# A nanobody for an Arabidopsis GST C-terminal domain-containing protein

The surface in question lies on a GST C-terminal domain-containing protein from Arabidopsis. It is mostly helical, with many aromatic and aliphatic side chains, and takes in nearby loops and a short N-terminal strand. All structures and binding effects here are model predictions, not experimental findings.

Target: MNVGFVSMARADEKGREVLAEKARELIMYLEKELVGKDYFGGKTVGFLDFVAGSLIPFCLERGWEGIGLEVITEEKFPEFKKWVRNLEKVEIVKDCVPPREKHVEHMNYMTERVRSS

Starting nanobody: QVQLQESGGGLVQPGGSLRLSCAASGSIESYYNMGWYRQAPGKQREPVAISLKKGTTFYAEPVKGRFTISRDNAQNKVYLQMNSLKPEDTAVYYCWLVEGYFFVFSWGQGTQVTVSS

Folding the sequences together gives this model.
């Protein structure tokens, strides 16, 4: 099942709840893996951090936030959120992702465009 | 809404080489991250290589030293040079990229790589 921006934006409220719960099941796996680590690579960023970062916090999560959907919370996923904060401090990551506020604003704008098409 | 098309796969003996190509319909100079992932029959997708916006590259451990990802902005292509191929490299290879605020990856068939004696 696709938990991406388009699927979430086009789903009705019930469908979004189903997709959000599936997303949380996947994130919980990552949450458990991150316990005791600064990064998936341990103490330093590695290949998995760049792949997962590009897909999840810097793409999927910003899309969800643009819809107004809170999927990943500090209360349920503290290790994941800590991991994202660690990634945002890495200089090469800052060069590879769009500015957060502008990205979320763009995804909010895109929500109605996707729903109308 | 970038379209991606992979090519360059084939049948090769162990120790051989192949060069995969991924053509994108939009300008790749505007993309943040580009990469390759693969999927063997009955297995989960696994990322292979990533090229970051400023040219830094990372590789999954099983392919490090054998595979090289590169970009050609003028031809609007991403390449994966695969040397010293092993039977465990057998998979369908897909390219992907992050275009601005969307995650874009190849749809359909990918390109099959088969390494067999």
């Amino acid at each position: 099942m696709n938990v991406g921006f388009v699927s979430m934006a086009r789903a009705d409220e019930k469908g979004r709840e189903v997709l959000a719960e599936k997303a949380r099941e996947l994130i919980m796996y990552l949450e458990k893996e991150l316990v005791g680590k600064d990064y998936f690579g341990g103490k330093t960023v590695g290949f998995l951090d760049f792949v997962a970062g590009s897909l999840i916090p810097f793409c999927l999560e910003r899309g969800w936030e643009g819809i107004g959907l809170e999927v990943i919370t500090e209360e349920k996923f503290p290790e994941f959120k800590k991991w994202v904060r660690n990634l945002e401090k890495v200089e090469i990551v800052k060069d590879c992702v769009p500015p957060r506020e502008k990205h979320v604003e763009h995804m909010n704008y895109m929500t109605e465009r996707v729903r109308s098409s | 809404q970038v379209q991606l098309q992979e090519s360059g796969g084939g049948l090769v003996q162990p120790g051989g080489s192949l060069r995969l190509s991924c053509a994108a319909s939009g300008s790749i100079e505007s993309y943040y991250n580009m990469g390759w992932y693969r999927q063997a029959p009955g297995k989960q997708r696994e990322p292979v290589a990533i090229s970051l916006k400023k040219g830094t590259t990372f590789y999954a451990e099983p392919v490090k030293g054998r595979f090289t990802i590169s970009r050609d902005n003028a031809q609007n292509k991403v390449y994966l040079q695969m040397n010293s191929l092993k039977p465990e490299d057998t998979a369908v290879y897909y390219c992907w990229l992050v275009e601005g605020y969307f995650f874009v990856f190849s749809w359909g068939q990918g390109t099959q790589v088969t390494v067999s004696s």

Residues are numbered sequentially along each chain, not by an antibody scheme. Every substitution is made in the binder, and each mutant is built on and compared with the incumbent, the best design so far. The first incumbent is the starting nanobody, which the model cannot place reliably on the target.

## Mutant 1

Problem: What would you expect Y32L and N33M in CDR1, with Y101H in CDR3, to do to binding?

Solution: Probably weaken it, the model says. Two binder tyrosines shrink and an amide becomes hydrophobic, but neither design docks convincingly, so contacts cannot explain the decline.

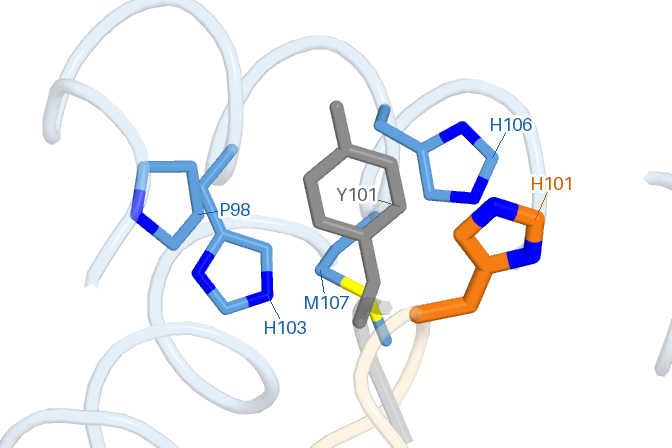
Y101H near target Pro98, His103, His106 and Met107, with the old side chain gray, the new one orange and target residues blue. Throughout, dashed lines are the polar contacts of just the one model drawn; the discussion ignores those that don't recur across predictions.

## Mutant 2

Problem: Do Y32V in CDR1 and K53Y and F58I in CDR2 strengthen the binder's hold?

Solution: No, predicted binding gets weaker. The binder loses two aromatic rings and trades a positive charge for another ring. Its placement stays uncertain, leaving the cause unknown.

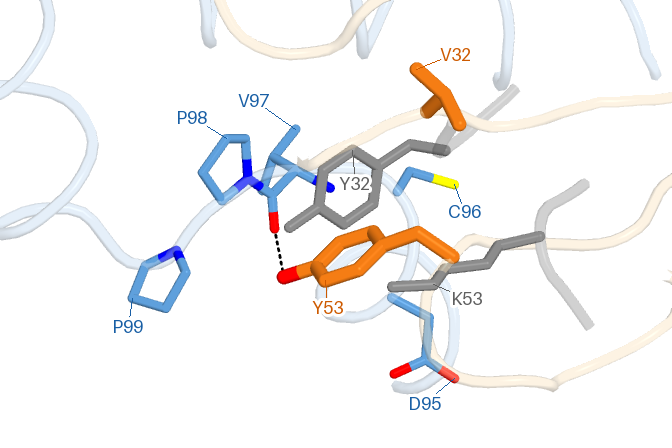
K53Y and Y32V beside target Asp95, Cys96, Val97, Pro98 and Pro99.

## Mutant 3

Problem: Do F58L in CDR2 and F103G in CDR3 leave binding better or worse?

Solution: Better, as modelled, and both carry forward. A credible pose emerges, with binder Leu58 against target Phe47 and Phe50, a natural hydrophobic pairing. Binder Gly103 only grazes target Cys59 and His103. Either lost ring may have been an obstacle, but this mutant cannot say which.

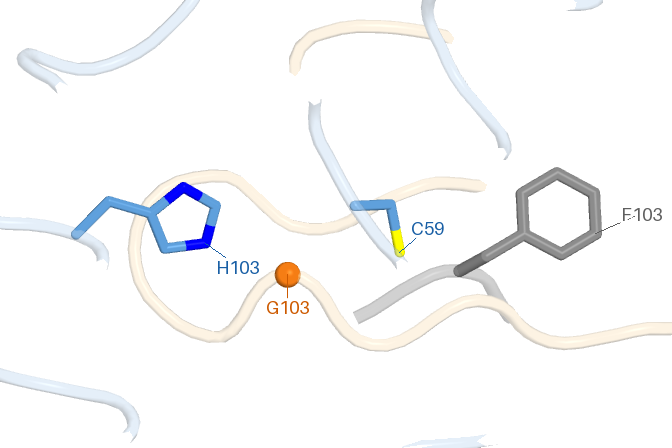
F103G near target Cys59 and His103, with the old binder overlaid on the new pose.

## Mutant 4

Problem: Do L52P in CDR2 and F102Y in CDR3 tend to improve or spoil binding?

Solution: They tend to spoil it in the prediction. In the incumbent, binder Leu52 rests on target Phe50, Ile92 and Cys96, and binder Phe102 on target His106. The mutant has no dependable pose. Proline may distort CDR2 and shorten its hydrophobic reach, though the added hydroxyl could also contribute.

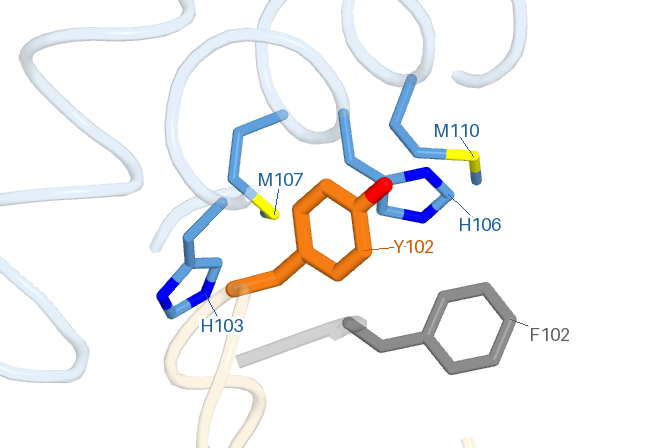
F102Y near target His103, His106, Met107 and Met110, with the mutant overlaid on the earlier pose.

## Mutant 5

Problem: Is there any binding penalty from G100H, F102D and V104F, all in CDR3?

Solution: None; the model predicts a bonus, and all three are kept. Binder Gly100 only brushed target Pro98 and His103, whereas His100 lies against target Phe58 and hydrogen-bonds through its backbone to target His103. Binder Asp102 replaces packing on target His106 with a hydrogen bond. Binder position 104 stays peripheral, its light touch moving from target Cys59 to Val6.

Elsewhere, binder Lys54 gains a salt bridge to target Asp95, binder Tyr101 a backbone hydrogen bond to target His103, and binder Phe105 contact with target Leu60. Better polar pairing plausibly helps, but the credit belongs to the trio.

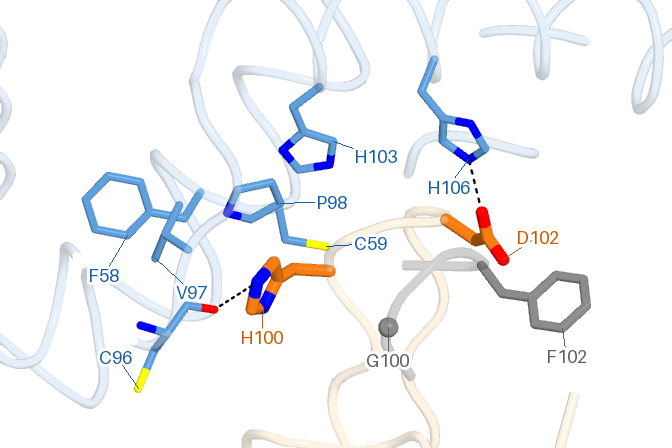
G100H and F102D near target Phe58, His103 and His106, with the old binder overlaid on the new pose.

## Mutant 6

Problem: What would you expect from N33R in CDR1, K53S in CDR2 and Y101W in CDR3?

Solution: Probably nothing; predicted binding is about level, and the incumbent stays. Binder Arg33 meets target Ser54 as the asparagine did. Binder Trp101 keeps the tyrosine's contacts and adds packing on target His103 and hydrogen bonds to target His106, while binder Leu58 reaches target Phe47. However, the short binder Ser53 scarcely meets target Cys96, and the salt bridge to target Asp95 disappears. Gains and losses may cancel.

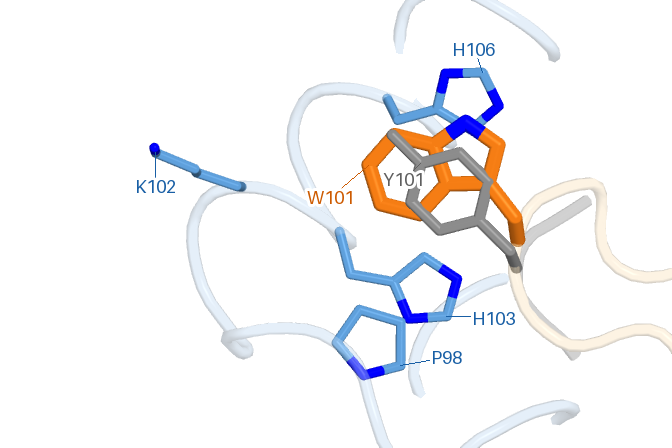
Y101W among target Pro98, Lys102, His103 and His106.

## Mutant 7

Problem: Do I50V, T56Q and Y59L, all in CDR2, strengthen the hold?

Solution: No, computed binding gets weaker. Binder Ile50 spans target Phe47, Phe50 and Val51, but valine, one carbon smaller, keeps only Phe47. Binder Gln56 sits more closely on target Ile92, and binder position 59 still just skims target Phe47. Binder Leu52 and Leu58 also gain some packing, so the thinner hydrophobic cover at position 50 is the likeliest cause.

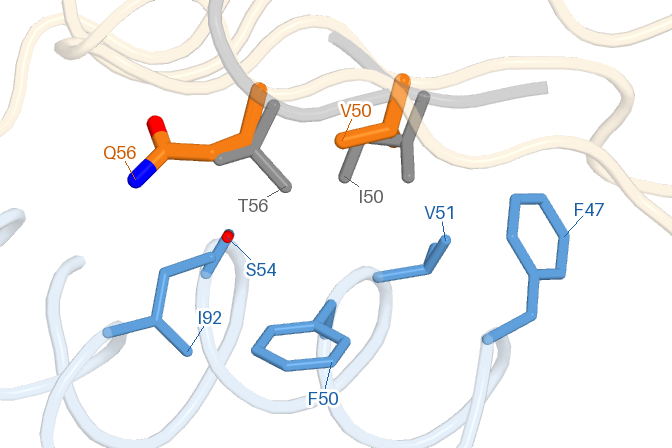
I50V and T56Q with target Phe47, Phe50, Val51, Ser54 and Ile92.

## Mutant 8

Problem: Do L58V in CDR2 and H100P in CDR3 leave binding better or worse?

Solution: Far worse in the prediction, with no trustworthy pose. Valine has less reach than binder Leu58, which lay on target Phe50. Proline removes the binder ring that met target Phe58 and, being rigid and lacking an amide hydrogen, may upset the backbone bond to target His103. Either could be responsible.

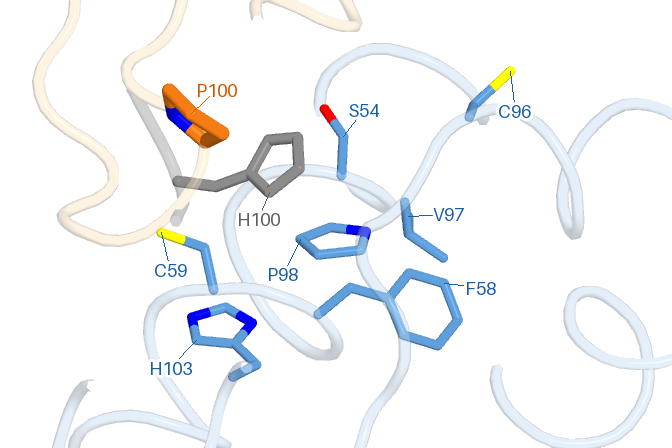
H100P near target Ser54, Phe58, Cys59, Pro98 and His103.

## Mutant 9

Problem: Do I50F in CDR2 and Y101F and F105L in CDR3 tend to improve or spoil binding?

Solution: They are predicted to spoil it badly, and the docking becomes unreliable. Three packing residues change together. A ring at binder position 50 may crowd target Phe47, Phe50 and Val51. Binder Tyr101 loses its hydroxyl near target His106, and leucine may cover target Leu55 and Leu60 less well than binder Phe105. Staying hydrophobic does not guarantee a fit.

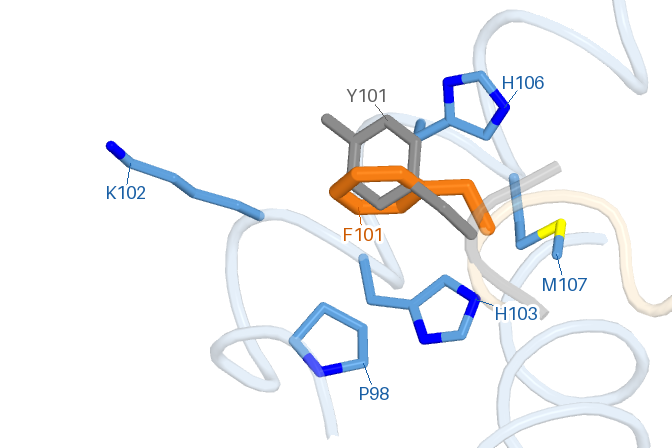
Y101F near target Pro98, Lys102, His103, His106 and Met107.

## Mutant 10

Problem: Is there any penalty from L52V and L58I in CDR2 with D102T in CDR3?

Solution: Yes, a large predicted penalty, and the model no longer settles on a pose. Both binder leucines lay on target Phe50, and their replacements branch nearer the backbone, which may suit that ring poorly. Threonine may also fail to reproduce binder Asp102's hydrogen bond to target His106.

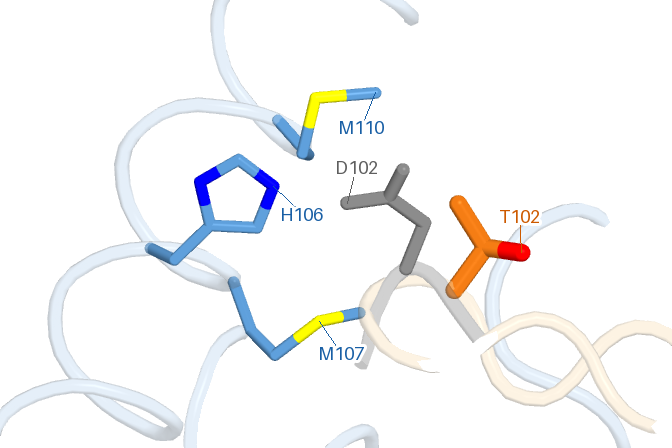
D102T near target His106, Met107 and Met110.

## Mutant 11

Problem: What would you expect L58W in CDR2 and D102L in CDR3 to do?

Solution: Probably weaken binding greatly, according to the model, which finds no convincing placement. Tryptophan may be too bulky where binder Leu58 met target Phe50, and a leucine side chain cannot hydrogen-bond to target His106. The two effects cannot be separated.

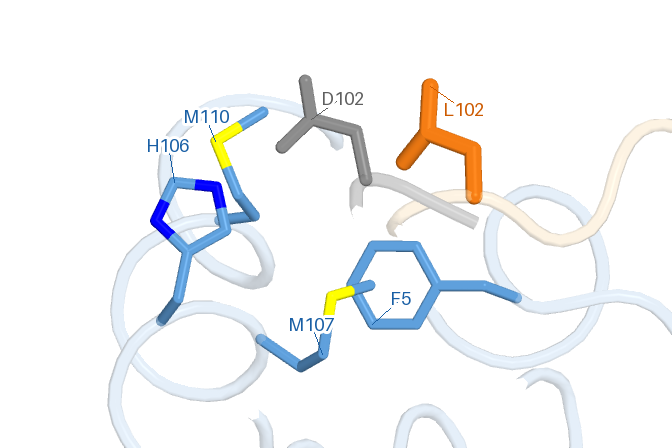
D102L near target Phe5, His106, Met107 and Met110.

## Mutant 12

Problem: Do Y59V in CDR2 and H100W and G103F in CDR3 strengthen the hold?

Solution: No, predicted binding gets much weaker. Binder position 59 remains marginal. Binder Phe103 packs widely, on target Gly4, Phe5, Cys59, Leu60, Gly63 and Met107, but binder Trp100 leaves target Phe58 to lean on target His103. The backbone hydrogen bonds from binder positions 100 and 101 to that histidine vanish.

In CDR2, binder Leu52 slides from target Phe50 to Cys96, and binder Lys54 trades its salt bridge for a hydrogen bond to target Asp95's backbone. The two large rings may force the binder out of position despite the added packing.

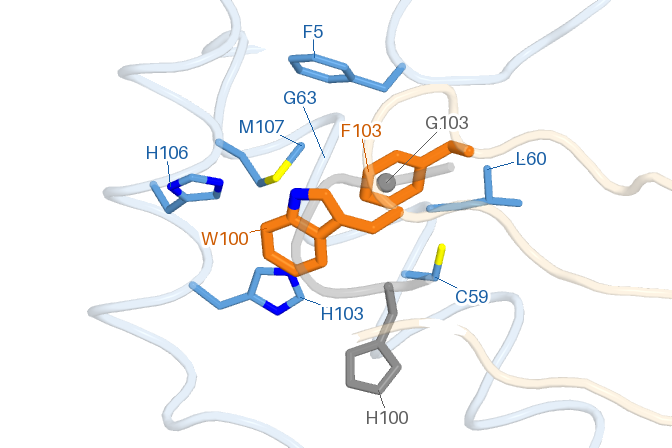
H100W and G103F among target Phe5, Cys59, Leu60, Gly63, His103 and Met107.

## Mutant 13

Problem: Do D102Y and G103E in CDR3 leave binding better or worse?

Solution: Neither; modelled binding looks about equal, so the incumbent stays. The loop appears to rearrange. Binder Tyr102 packs on target Phe58, Cys59, Pro98 and His103, while binder Glu103 takes over the hydrogen bond to target His106 and touches target Met110. Binder His100 loses its backbone bond, and binder Phe105 leaves target Leu60. An acid at either position can evidently partner target His106.

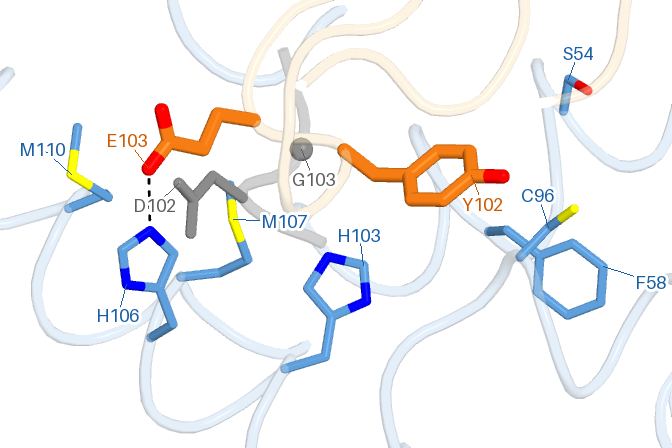
D102Y and G103E near target Phe58, His103, His106 and Met110, with the old binder overlaid on the new pose.

## Mutant 14

Problem: Does G103L in CDR3 tend to improve or spoil binding?

Solution: It tends to improve it in the prediction, and it carries forward. Binder Gly103 hardly reached target Phe5, Cys59 and Met107, whereas leucine nestles against target Cys59, Arg62, His103 and Met107. This lone substitution earns the credit. Leucine seems to fill a space that glycine leaves empty and phenylalanine may overcrowd.

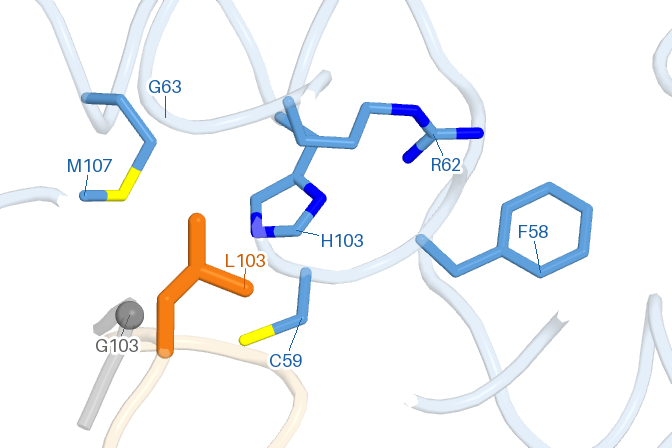
G103L among target Phe58, Cys59, Arg62, Gly63, His103 and Met107.

## Mutant 15

Problem: Is there any penalty from L58I in CDR2?

Solution: Yes, a predicted penalty. Both isomers pack on target Phe47 and Phe50, so the contacts do not explain it. Branch position may matter, which fits the poorer showing of the earlier mutants carrying isoleucine or valine here.

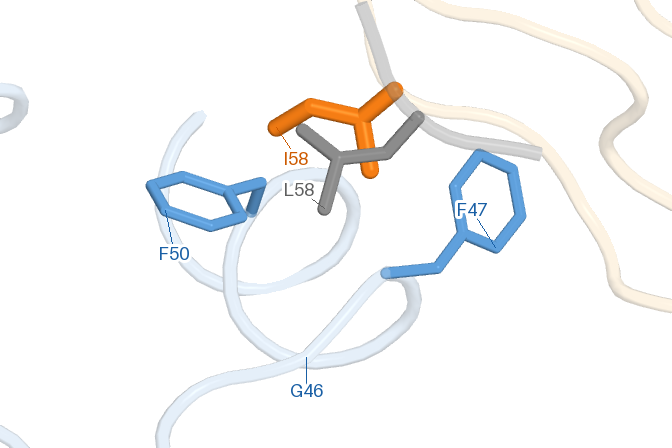
L58I beside target Gly46, Phe47 and Phe50.

## Mutant 16

Problem: What would you expect from K53T and Y59L in CDR2 with Y101W in CDR3?

Solution: Probably stronger binding, the model says, and all three are kept. Binder Thr53 preserves the contact with target Cys96, and binder Leu59 stays marginal at target Phe47. Binder Trp101 retains the tyrosine's hydrogen bonds to target His103 and His106 and extends its packing to target Pro98, Lys102 and His103. Binder Tyr31 also settles on target Cys96, Val97 and Pro98. The larger ring plausibly helps, but it is never tested alone, and Mutant 6 includes it without a net gain.

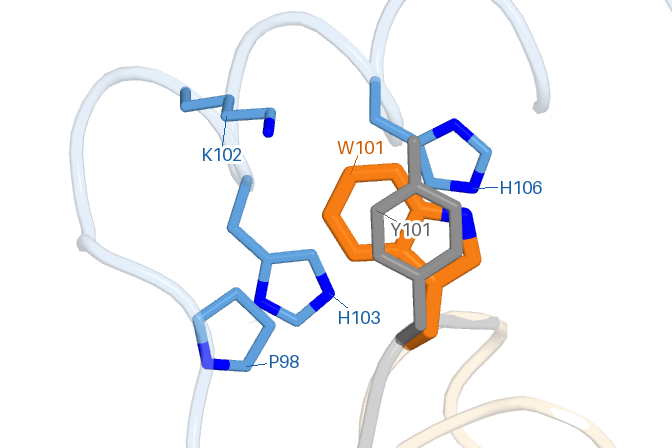
Y101W against target Pro98, Lys102, His103 and His106.

## The resulting design

Mutant 16 is the best overall, with a confidently modelled interface and far better predicted binding than the start. It differs from the start by K53T, F58L, Y59L, G100H, Y101W, F102D, F103L and V104F.

Final nanobody: QVQLQESGGGLVQPGGSLRLSCAASGSIESYYNMGWYRQAPGKQREPVAISLTKGTTLLAEPVKGRFTISRDNAQNKVYLQMNSLKPEDTAVYYCWLVEHWDLFFSWGQGTQVTVSS

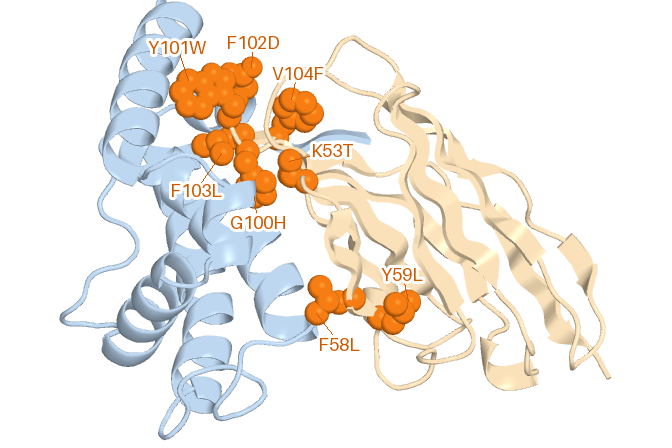
The whole final complex, with the target pale blue, the binder pale orange and side chains that differ from the start as orange spheres.

## What this target wants

The predictions favor well-fitted aliphatic side chains in CDR2 over target Phe47, Phe50 and Val51: binder Ile50, Leu52 and Leu58. Binder position 53 seems to need enough bulk to reach target Cys96, while positions 59 and 104 contribute little direct contact.

In CDR3, they favor binder His100 against target Phe58, a large hydrogen-bonding aromatic at 101, an acid at 102 to partner target His106, and leucine at 103 between target Cys59 and Met107. The backbones of binder Leu103, Phe105 and Trp107 hydrogen-bond to target Phe5, Val3 and Met1, pairing with the N-terminal strand.

They disfavor isoleucine at binder position 58. More tentatively, because these substitutions come in groups, they argue against proline at 52 or 100, valine at 50, 52 or 58, and oversized rings at 50, 58, 100 or 103.